The starting design is a helical, 93-residue minibinder against FluC, a fluoride-specific ion channel from Cyanophyceae. Its modelled position on the channel is too uncertain for any contact to be trusted. All structures and binding effects described here come from computation, not experiment.

Target sequence: MNSPWLLPFWIALGAIPGALARHYLIILFTEKLGTNFPFGTFFVNLSGSVLMGFSVTLIDKNIPWLNGLIIVGFIASYTTFSTYVLDTSKLGQQKRYASALIYFIGSPLGGLLGLKLGIFLAG

Starting binder: REALRAWFRQQLDGMNLDVAKEVARRAKENPDLVRFLEGFASFLTPEERAEVEREYEEDDDDDDDDDRPYELSLSFVIAMKRLWTVPYEAVLN

A model of the two together, with the target as the first chain:
């Protein structure tokens, strides 16, 4: 039996709940914390990096449907770099350069640390 | 790790021309955004500037005199991609 034709299906199935989770978490952070700093996007990308490190360590490369569902589908749709770019530009537009710099540099560093934390927690 | 590279490349693809066009649209309405974007032009290497010029020339069909916001927006997106690429490449080897 050949399952490579089903891989796009598994990816799509994971991507839908991933994108929804990102969407609602960002809305929740916006409602509780406002729009002064993109806490929602930062949290989503940081937690997604931890999940990525955790999942890549635990999910065997020999299980393509699970890898497609979780890593390629869910986690890839959950994290968002396009919103990160737009949020950084918004902070710069508001002349909030300190916040823009913190977010601009902090997101990649937080992502790398989260990735390493996820790997550590898994194994 | 191949899975990590695939994930990272997919995320970098999210910083694409569509995002640059959205930033350009906002820049047309907000001069302060143009000022912010001008700062990122200095982050580009000569190779990255050439890439911006190629993308800029390929999209001339939408051009009426608003090329500057789009050029600056491309530079911004490329600079942000570079910021993620450099440390991630260092980790992955």
């Amino acid at each position: 039996m050949n399952s490579p034709w089903l891989l796009p299906f598994w990816i799509a199935l994971g991507a839908i709940p991933g994108a929804l989770a990102r969407h609602y978490l960002i809305i929740l952070f916006t409602e509780k914390l406002g729009t002064n700093f993109p806490f929602g996007t930062f949290f989503v990308n940081l937690s997604g990096s931890v999940l990525m490190g955790f999942s890549v360590t635990l999910i065997d490369k020999n299980i393509p449907w699970l890898n497609g569902l979780i890593i390629v589908g869910f986690i890839a749709s959950y994290t968002t770099f396009s919103t990160y770019v737009l949020d950084t530009s918004k902070l710069g537009q508001q002349k909030r350069y300190a916040s823009a710099l913190i977010y601009f540099i902090g997101s990649p560093l937080g992502g790398l640390l989260g990735l390493k934390l996820g790997i550590f927690l898994a194994g | 790790r191949e899975a990590l590279r695939a994930w990272f490349r997919q995320q970098l693809d999210g910083m694409n021309l569509d995002v640059a066009k959205e930033v350009a649209r906002r820049a047309k309405e907000n001069p302060d955004l143009v000022r912010f974007l001008e700062g990122f032009a200095s982050f580009l290497t000569p190779e990255e500037r050439a890439e911006v010029e190629r993308e800029y020339e390929e999209d001339d069909d939408d051009d009426d005199d608003d090329d500057r916001p789009y050029e600056l927006s491309l530079s911004f997106v490329i600079a942000m991609k570079r910021l993620w690429t450099v440390p991630y490449e260092a980790v992955l080897n």

Each variant introduces mutations into the parent, meaning the best binder so far, and is compared with it.

## Variant 1: F76H/M80I

F76 and M80 sit a turn apart in the binder's helix 5, with no reliable target contacts. Carrying F76H/M80I, the binder is predicted to attach less firmly. Its placement stays uncertain, so contacts cannot explain the loss, and the starting design remains the parent.

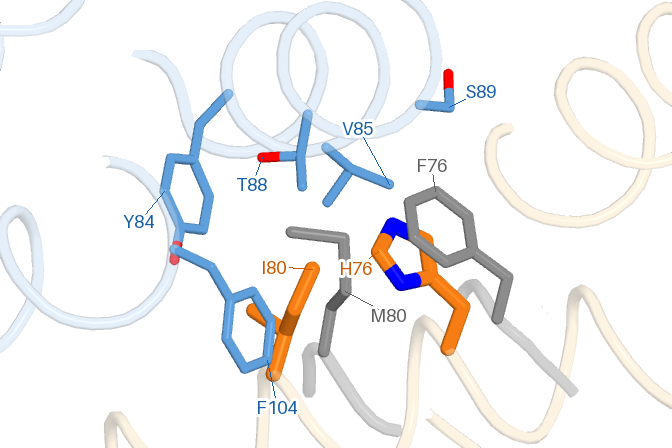
F76H/M80I near target Y84, V85, T88, S89 and F104, with old side chains gray, new ones orange and target residues blue. In every panel, a dashed line is a polar contact in that particular model; the description keeps to bonds found in a majority of the models.

## Variant 2: L12V/F40H

Binder L12 lies in helix 1 and F40 in helix 3, neither with a known partner. The predicted result for L12V/F40H is a setback, and the pair is dropped. The binder still has no settled position. Both mutations reduce hydrophobic surface, which may matter.

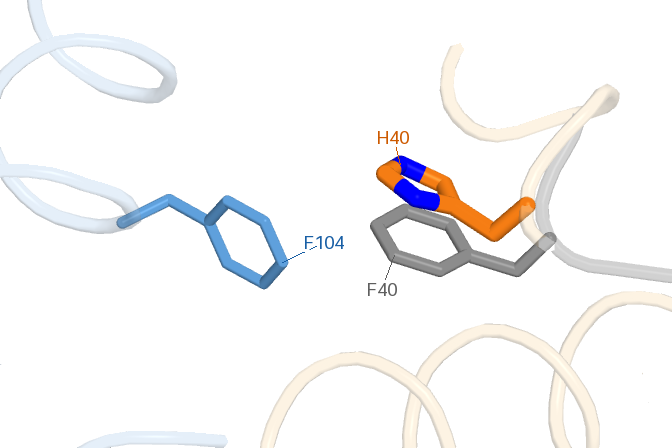
F40H near target F104, with the old binder laid onto the new pose.

## Variant 3: R26F/F36T

This pair replaces binder R26 in helix 2 and F36 in helix 3, whose contacts are undefined. The binder bearing R26F/F36T is expected to stick worse than the parent. No dependable interface emerges to say why, and neither mutation is kept.

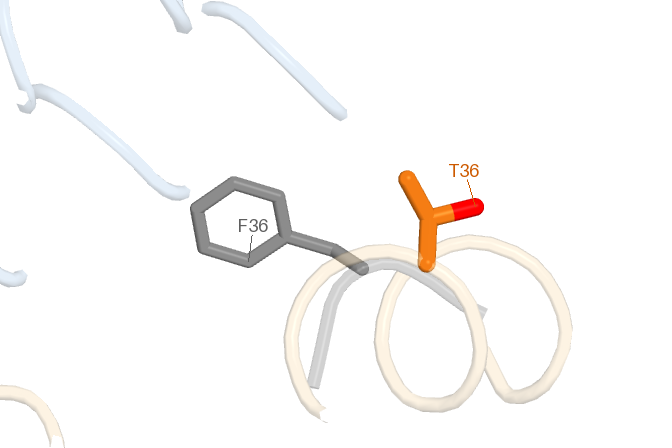
F36T, with the old binder laid onto the new pose and no target residue close enough to draw.

## Variant 4: F43L/F76L

Binder F43 in helix 3 and F76 in helix 5, both without established partners, become leucines. Should the binder carry F43L/F76L, its predicted affinity holds about steady. Trading rings for aliphatic side chains leaves the placement unresolved, and the parent stays.

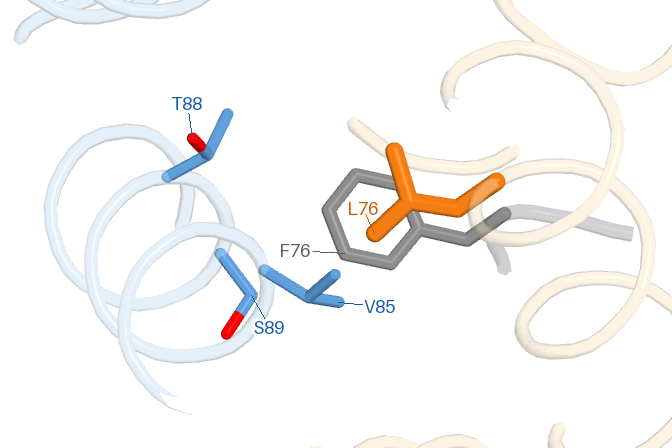
F76L near target V85, T88 and S89.

## Variant 5: R26K/L33P

Binder R26 changes to lysine and L33, early in helix 3, to proline; neither has a trustworthy contact in the parent. The R26K/L33P variant shows poorer predicted binding and is discarded. Proline may disturb the helix, but there is no reliable complex against which to check that.

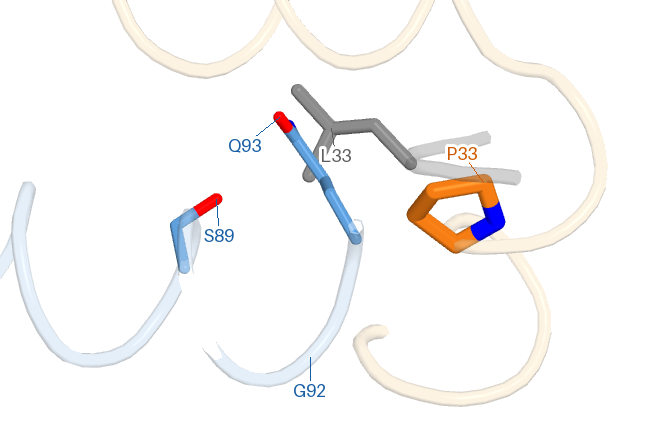
L33P near target S89, G92 and Q93.

## Variant 6: E22Q/V91I

Binder E22 in helix 2 loses its charge, and V91 in helix 5 gains a carbon. Their partners are unknown. The computed verdict on E22Q/V91I is essentially steady binding. These conservative mutations leave the binder's position in doubt and are not carried forward.

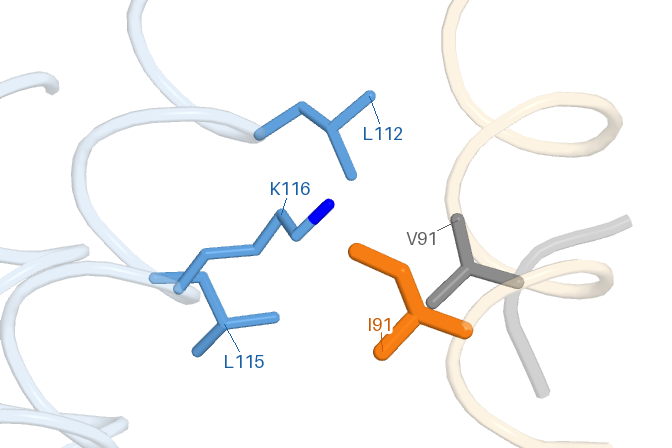
V91I near target L112, L115 and K116.

## Variant 7: E2P/M80S

Binder E2 sits at the start of helix 1 and M80 in helix 5, again without defined contacts. With E2P/M80S, the binder is predicted to attach far more firmly, and this becomes the parent.

An interface can now be read. P2 makes no consistent target contact, while S80 only grazes target Y84, V85 and F104. A small residue at 80 may let the helix settle closer, and proline may suit the start of helix 1, but their contributions cannot be separated.

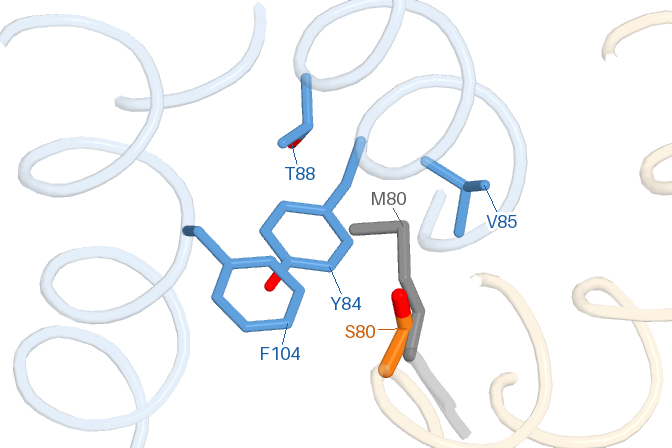
M80S near target Y84, V85, T88 and F104.

## Variant 8: G14I/M15I

Binder G14, at the end of helix 1, brushes target S82, and M15 in the following loop rests against target F81 and V85. G14I/M15I comes out as a large predicted setback and is dropped.

I14 finds no stable partner, and I15 touches target S82 instead of the hydrophobic pair. Binder W7 loses its hydrogen bond to target T79, Q11 its packing there, and F8 its contact with target F81. Adjacent β-branched residues probably distort this turn and shift helix 1, despite some new packing by binder L4 and S80.

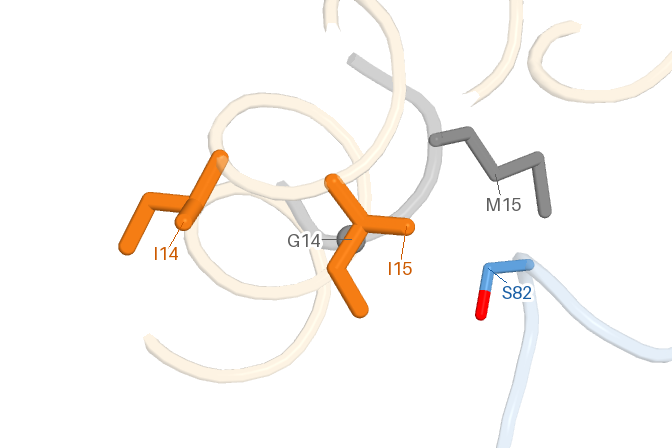
G14I/M15I near target S82, with the old binder laid onto the new pose.

## Variant 9: L4I/W84M

Binder L4 in helix 1 contacts target M52 and L115, while W84 in helix 5 lies against target F81, Y84, S107 and P108. The L4I/W84M binder is modelled as sticking far worse than the parent, which is retained.

I4 keeps its partners and adds target V56, but M84 loses target S107. Binder Q11 and Y88 also lose hydrogen bonds to the target backbone at T80 and P108, respectively. Methionine may fill this site less well than the broad indole, although L4I could contribute.

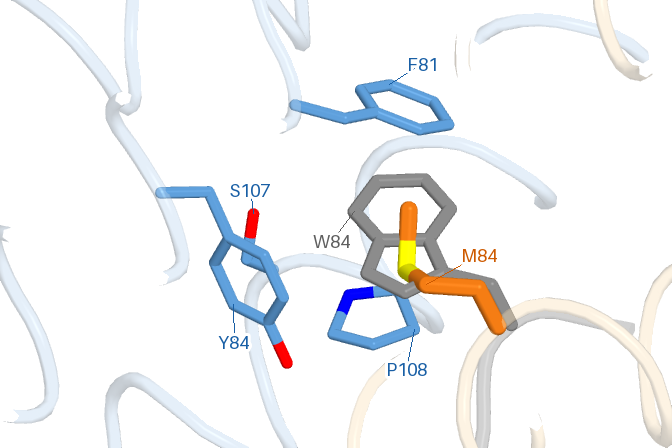
W84M among target F81, Y84, S107 and P108.

## Variant 10: F36M/Y88F

Binder F36 covers target G92, Y97 and A100. Binder Y88, in helix 5, hydrogen-bonds to the backbone of target P108, G111 and L112 and leans on those residues and L115. With F36M/Y88F, predicted affinity rises, making this the new parent.

M36 reaches target T88, G92 and Y97. F88 gives up the hydrogen bonds and P108 but stays against target G111, L112 and L115, a nonpolar patch that plausibly has little need for a hydroxyl. Elsewhere, binder R26 gains hydrogen bonds to target S89 and the L86 backbone, while D32 loses a salt bridge to target K95. Either mutation could drive the gain.

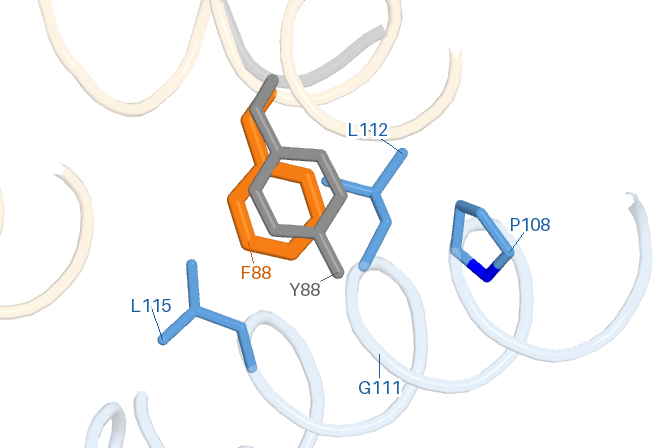
Y88F near target P108, G111, L112 and L115.

## Variant 11: A3R/R26Q

Binder A3 in helix 1 touches target I71. Binder R26 lies against target L86 and Q93 and makes the hydrogen bonds just described. The A3R/R26Q variant shows roughly unchanged predicted binding, so the parent stays.

R3 hydrogen-bonds to target N67 and the backbone of V56 and I59, and lies along V56, K61 and I71. Q26 bonds to target S89 and Q93 but loses L86. Gains and losses may cancel, or both may be small.

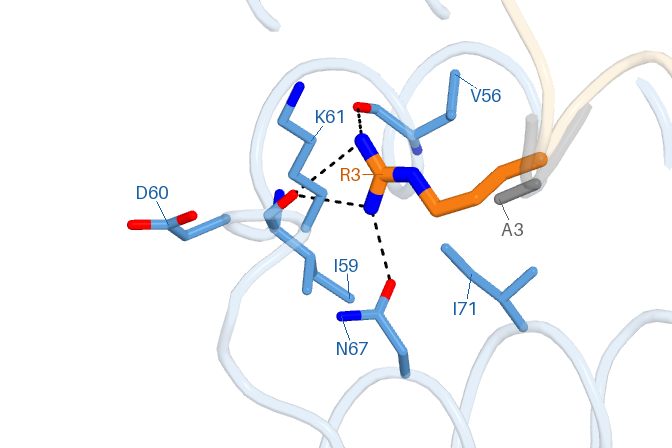
A3R among target V56, I59, D60, K61, N67 and I71.

## Variant 12: A79L/W84M

Binder A79 in helix 5 only just reaches target F104, and W84 occupies its site at target F81, Y84, S107 and P108. The computed verdict on A79L/W84M is worsened binding, and the pair is set aside.

L79 makes fuller contact with target F104, but M84 again misses S107. Binder F8 leaves target F81, and Q11 loses its bond to the target T80 backbone. The repeated Q11 loss suggests that the tryptophan also helps seat helix 1.

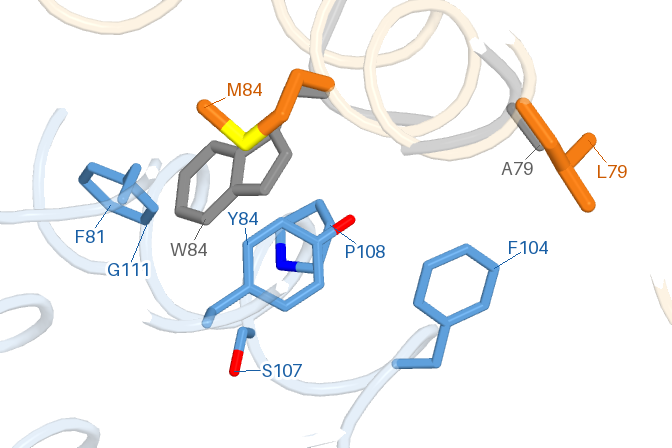
A79L/W84M near target F81, Y84, F104, S107, P108 and G111.

## Variant 13: L83I/F88R

In helix 5, binder L83 contacts target F104, I105 and P108, and F88 contacts target G111, L112 and L115. Carrying L83I/F88R, the binder is expected to attach far less firmly, and the variant is rejected.

The binder no longer has a dependable position at all. Placing a charge on a nonpolar patch seems the likelier cause, though branching at position 83 may also hurt.

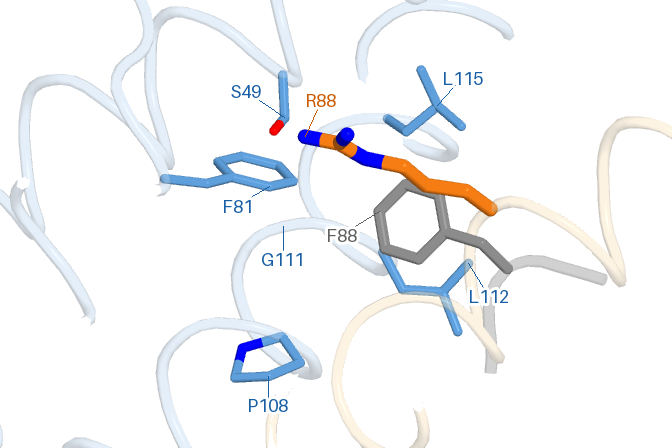
F88R near target S49, F81, P108, G111, L112 and L115, with the variant laid onto the earlier design's pose.

## Variant 14: R26Q/L83V

Binder R26 engages target L86, S89 and Q93, while L83 spans target F104, I105 and P108. R26Q/L83V is predicted to be about neutral, leaving the parent in place.

Q26 again bonds to target S89 and Q93, and the shorter V83 loses target I105. Binder N30 also loses its bond to the target Q93 backbone. Both positions appear tolerant, and acceptance of β-branched valine further implicates F88R in the previous result.

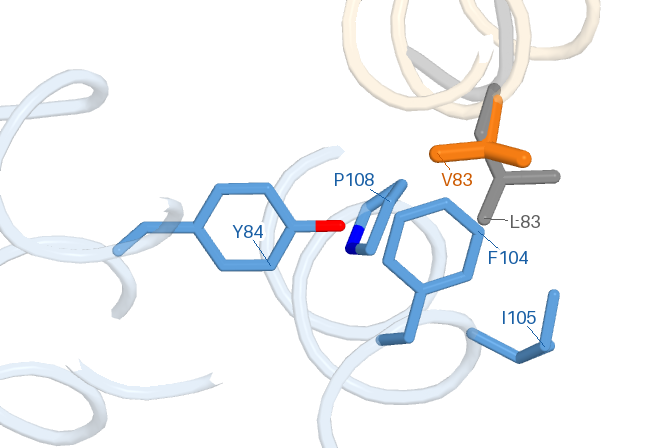
L83V near target Y84, F104, I105 and P108.

## Variant 15: M36F/W84M

Binder M36 rests on target T88, G92 and Y97, and W84 on target F81, Y84, S107 and P108. The binder bearing M36F/W84M is predicted to stick far worse than the parent and is not kept.

F36 adds target A100, and binder D32 regains its salt bridge, but M84 retains only target F81. The binder's F8 contact and Q11 bond are lost as in variant 12, along with R26's bond to target L86. W84M has now accompanied a predicted loss with three different partners, making it the leading suspect, though it is never tested alone.

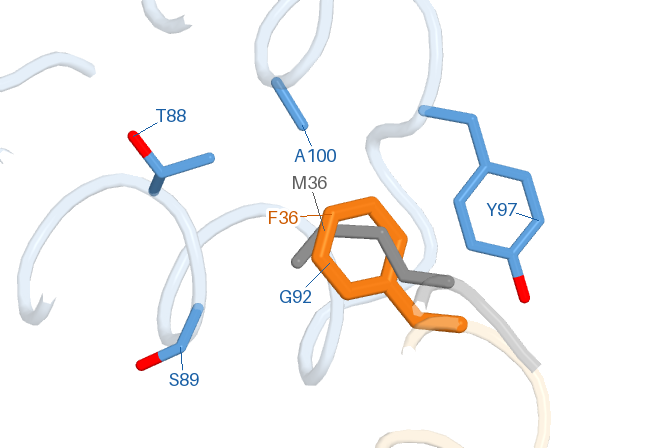
M36F near target T88, S89, G92, Y97 and A100.

## Variant 16: R26M/L83F

Binder R26 hydrogen-bonds to target S89 and the L86 backbone, and L83 sits against target F104, I105 and P108. Should the binder carry R26M/L83F, its modelled affinity stays about level, so the parent is unchanged.

M26 lies along target S89, K90 and Q93 without hydrogen bonds, and F83 keeps target F104 and I105 but loses P108. Position 26 apparently needs neither charge nor polar bonds here, and position 83 seems to accept hydrophobic residues of varied size.

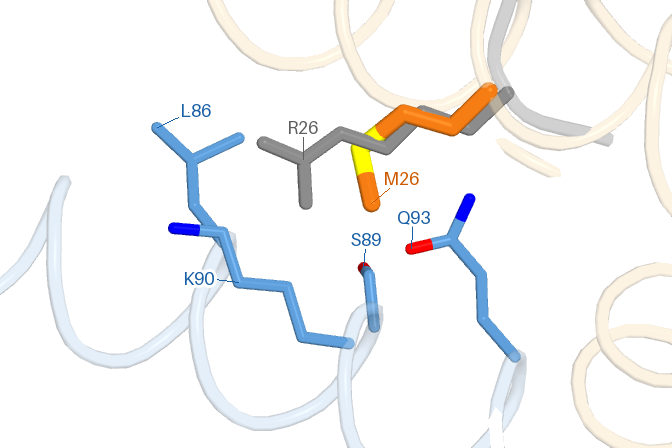
R26M near target L86, S89, K90 and Q93.

## Variant 17: A3R/A79L

Binder A3 contacts only target I71, and A79 skims target F104. The A3R/A79L variant shows better predicted binding and becomes the parent.

R3 again bonds to target N67 and the V56 and I59 backbone, and L79 settles against target F104. Binder L4 gains target V56 and V91 gains target L112, although binder R35 comes near the like-charged target K95. Added bonding and hydrophobic cover plausibly both help. Each mutation appeared earlier without a net gain, perhaps masked by its partner.

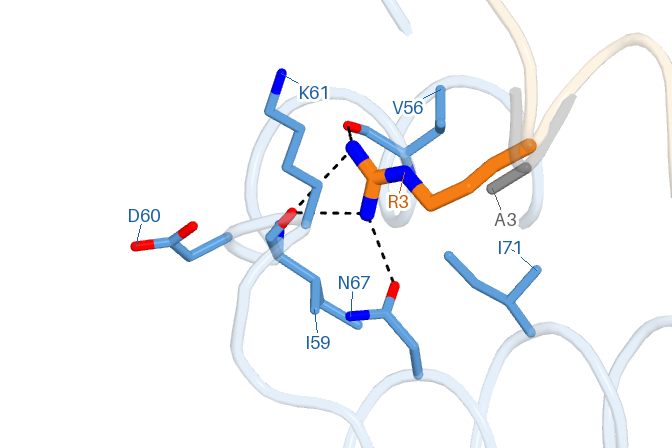
A3R beside target V56, I59, D60, K61, N67 and I71.

## Variant 18: R3T/L79F

Binder R3 reaches target V56, I59, K61, N67 and I71, while L79 contacts target F104. The computed verdict on R3T/L79F is much worsened binding, and the parent stands.

T3 touches only target I71, and F79 stays on target F104. Binder W7, F8 and Q11 lose interactions with target T79 and F81. Losing the arginine's bonds may not explain everything, since alanine was workable there; threonine's branching or the bulkier F79 may displace helix 1.

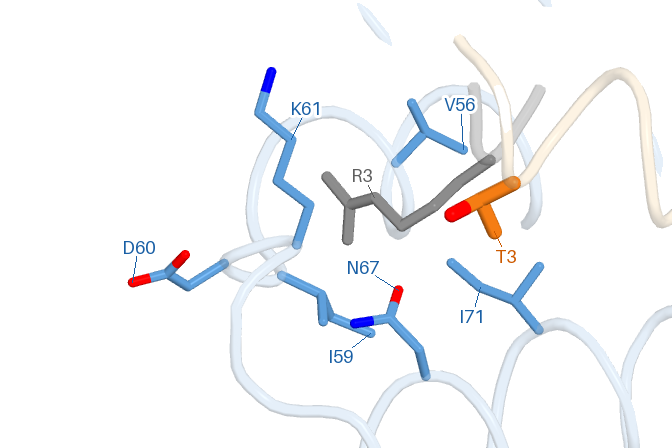
R3T near target V56, I59, D60, K61, N67 and I71.

## What this target wants

The best design is variant 17, carrying E2P/A3R/F36M/A79L/M80S/Y88F. It has a confidently modelled interface and is predicted to bind far better than the start.

Final binder: RPRLRAWFRQQLDGMNLDVAKEVARRAKENPDLVRMLEGFASFLTPEERAEVEREYEEDDDDDDDDDRPYELSLSFVILSKRLWTVPFEAVLN

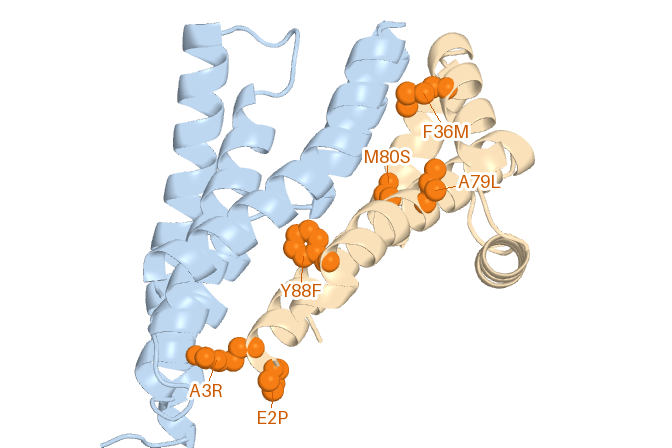
The final complex, with the target pale blue, the binder pale orange and side chains that differ from the start as orange spheres.

The predictions favor hydrophobic cover from binder helix 5: F76 and L79 against target F104, a nonpolar residue at 83, tryptophan at 84 against target F81, Y84, S107 and P108, and F88 and V91 against target L112 and L115. A small serine at 80 accompanies the gain that first defines the interface, together with proline at 2.

On binder helix 1, they favor a long hydrogen-bond donor at 3, reaching target N67 and the nearby backbone. W7 and Q11 bond to target T79, with Q11 also engaging the surrounding backbone, while F8 and M15 cover target F81. These contacts are not individually tested, but disruption here recurs in variants with weaker predicted binding. Binder M36 suits the surface at target T88, G92 and Y97, while position 26 tolerates arginine, glutamine or methionine.

The predictions argue against methionine at binder 84, a charge at 88, isoleucines at 14 and 15, and the R3T/L79F combination. Because every variant changes two residues, these remain inferences from paired mutations.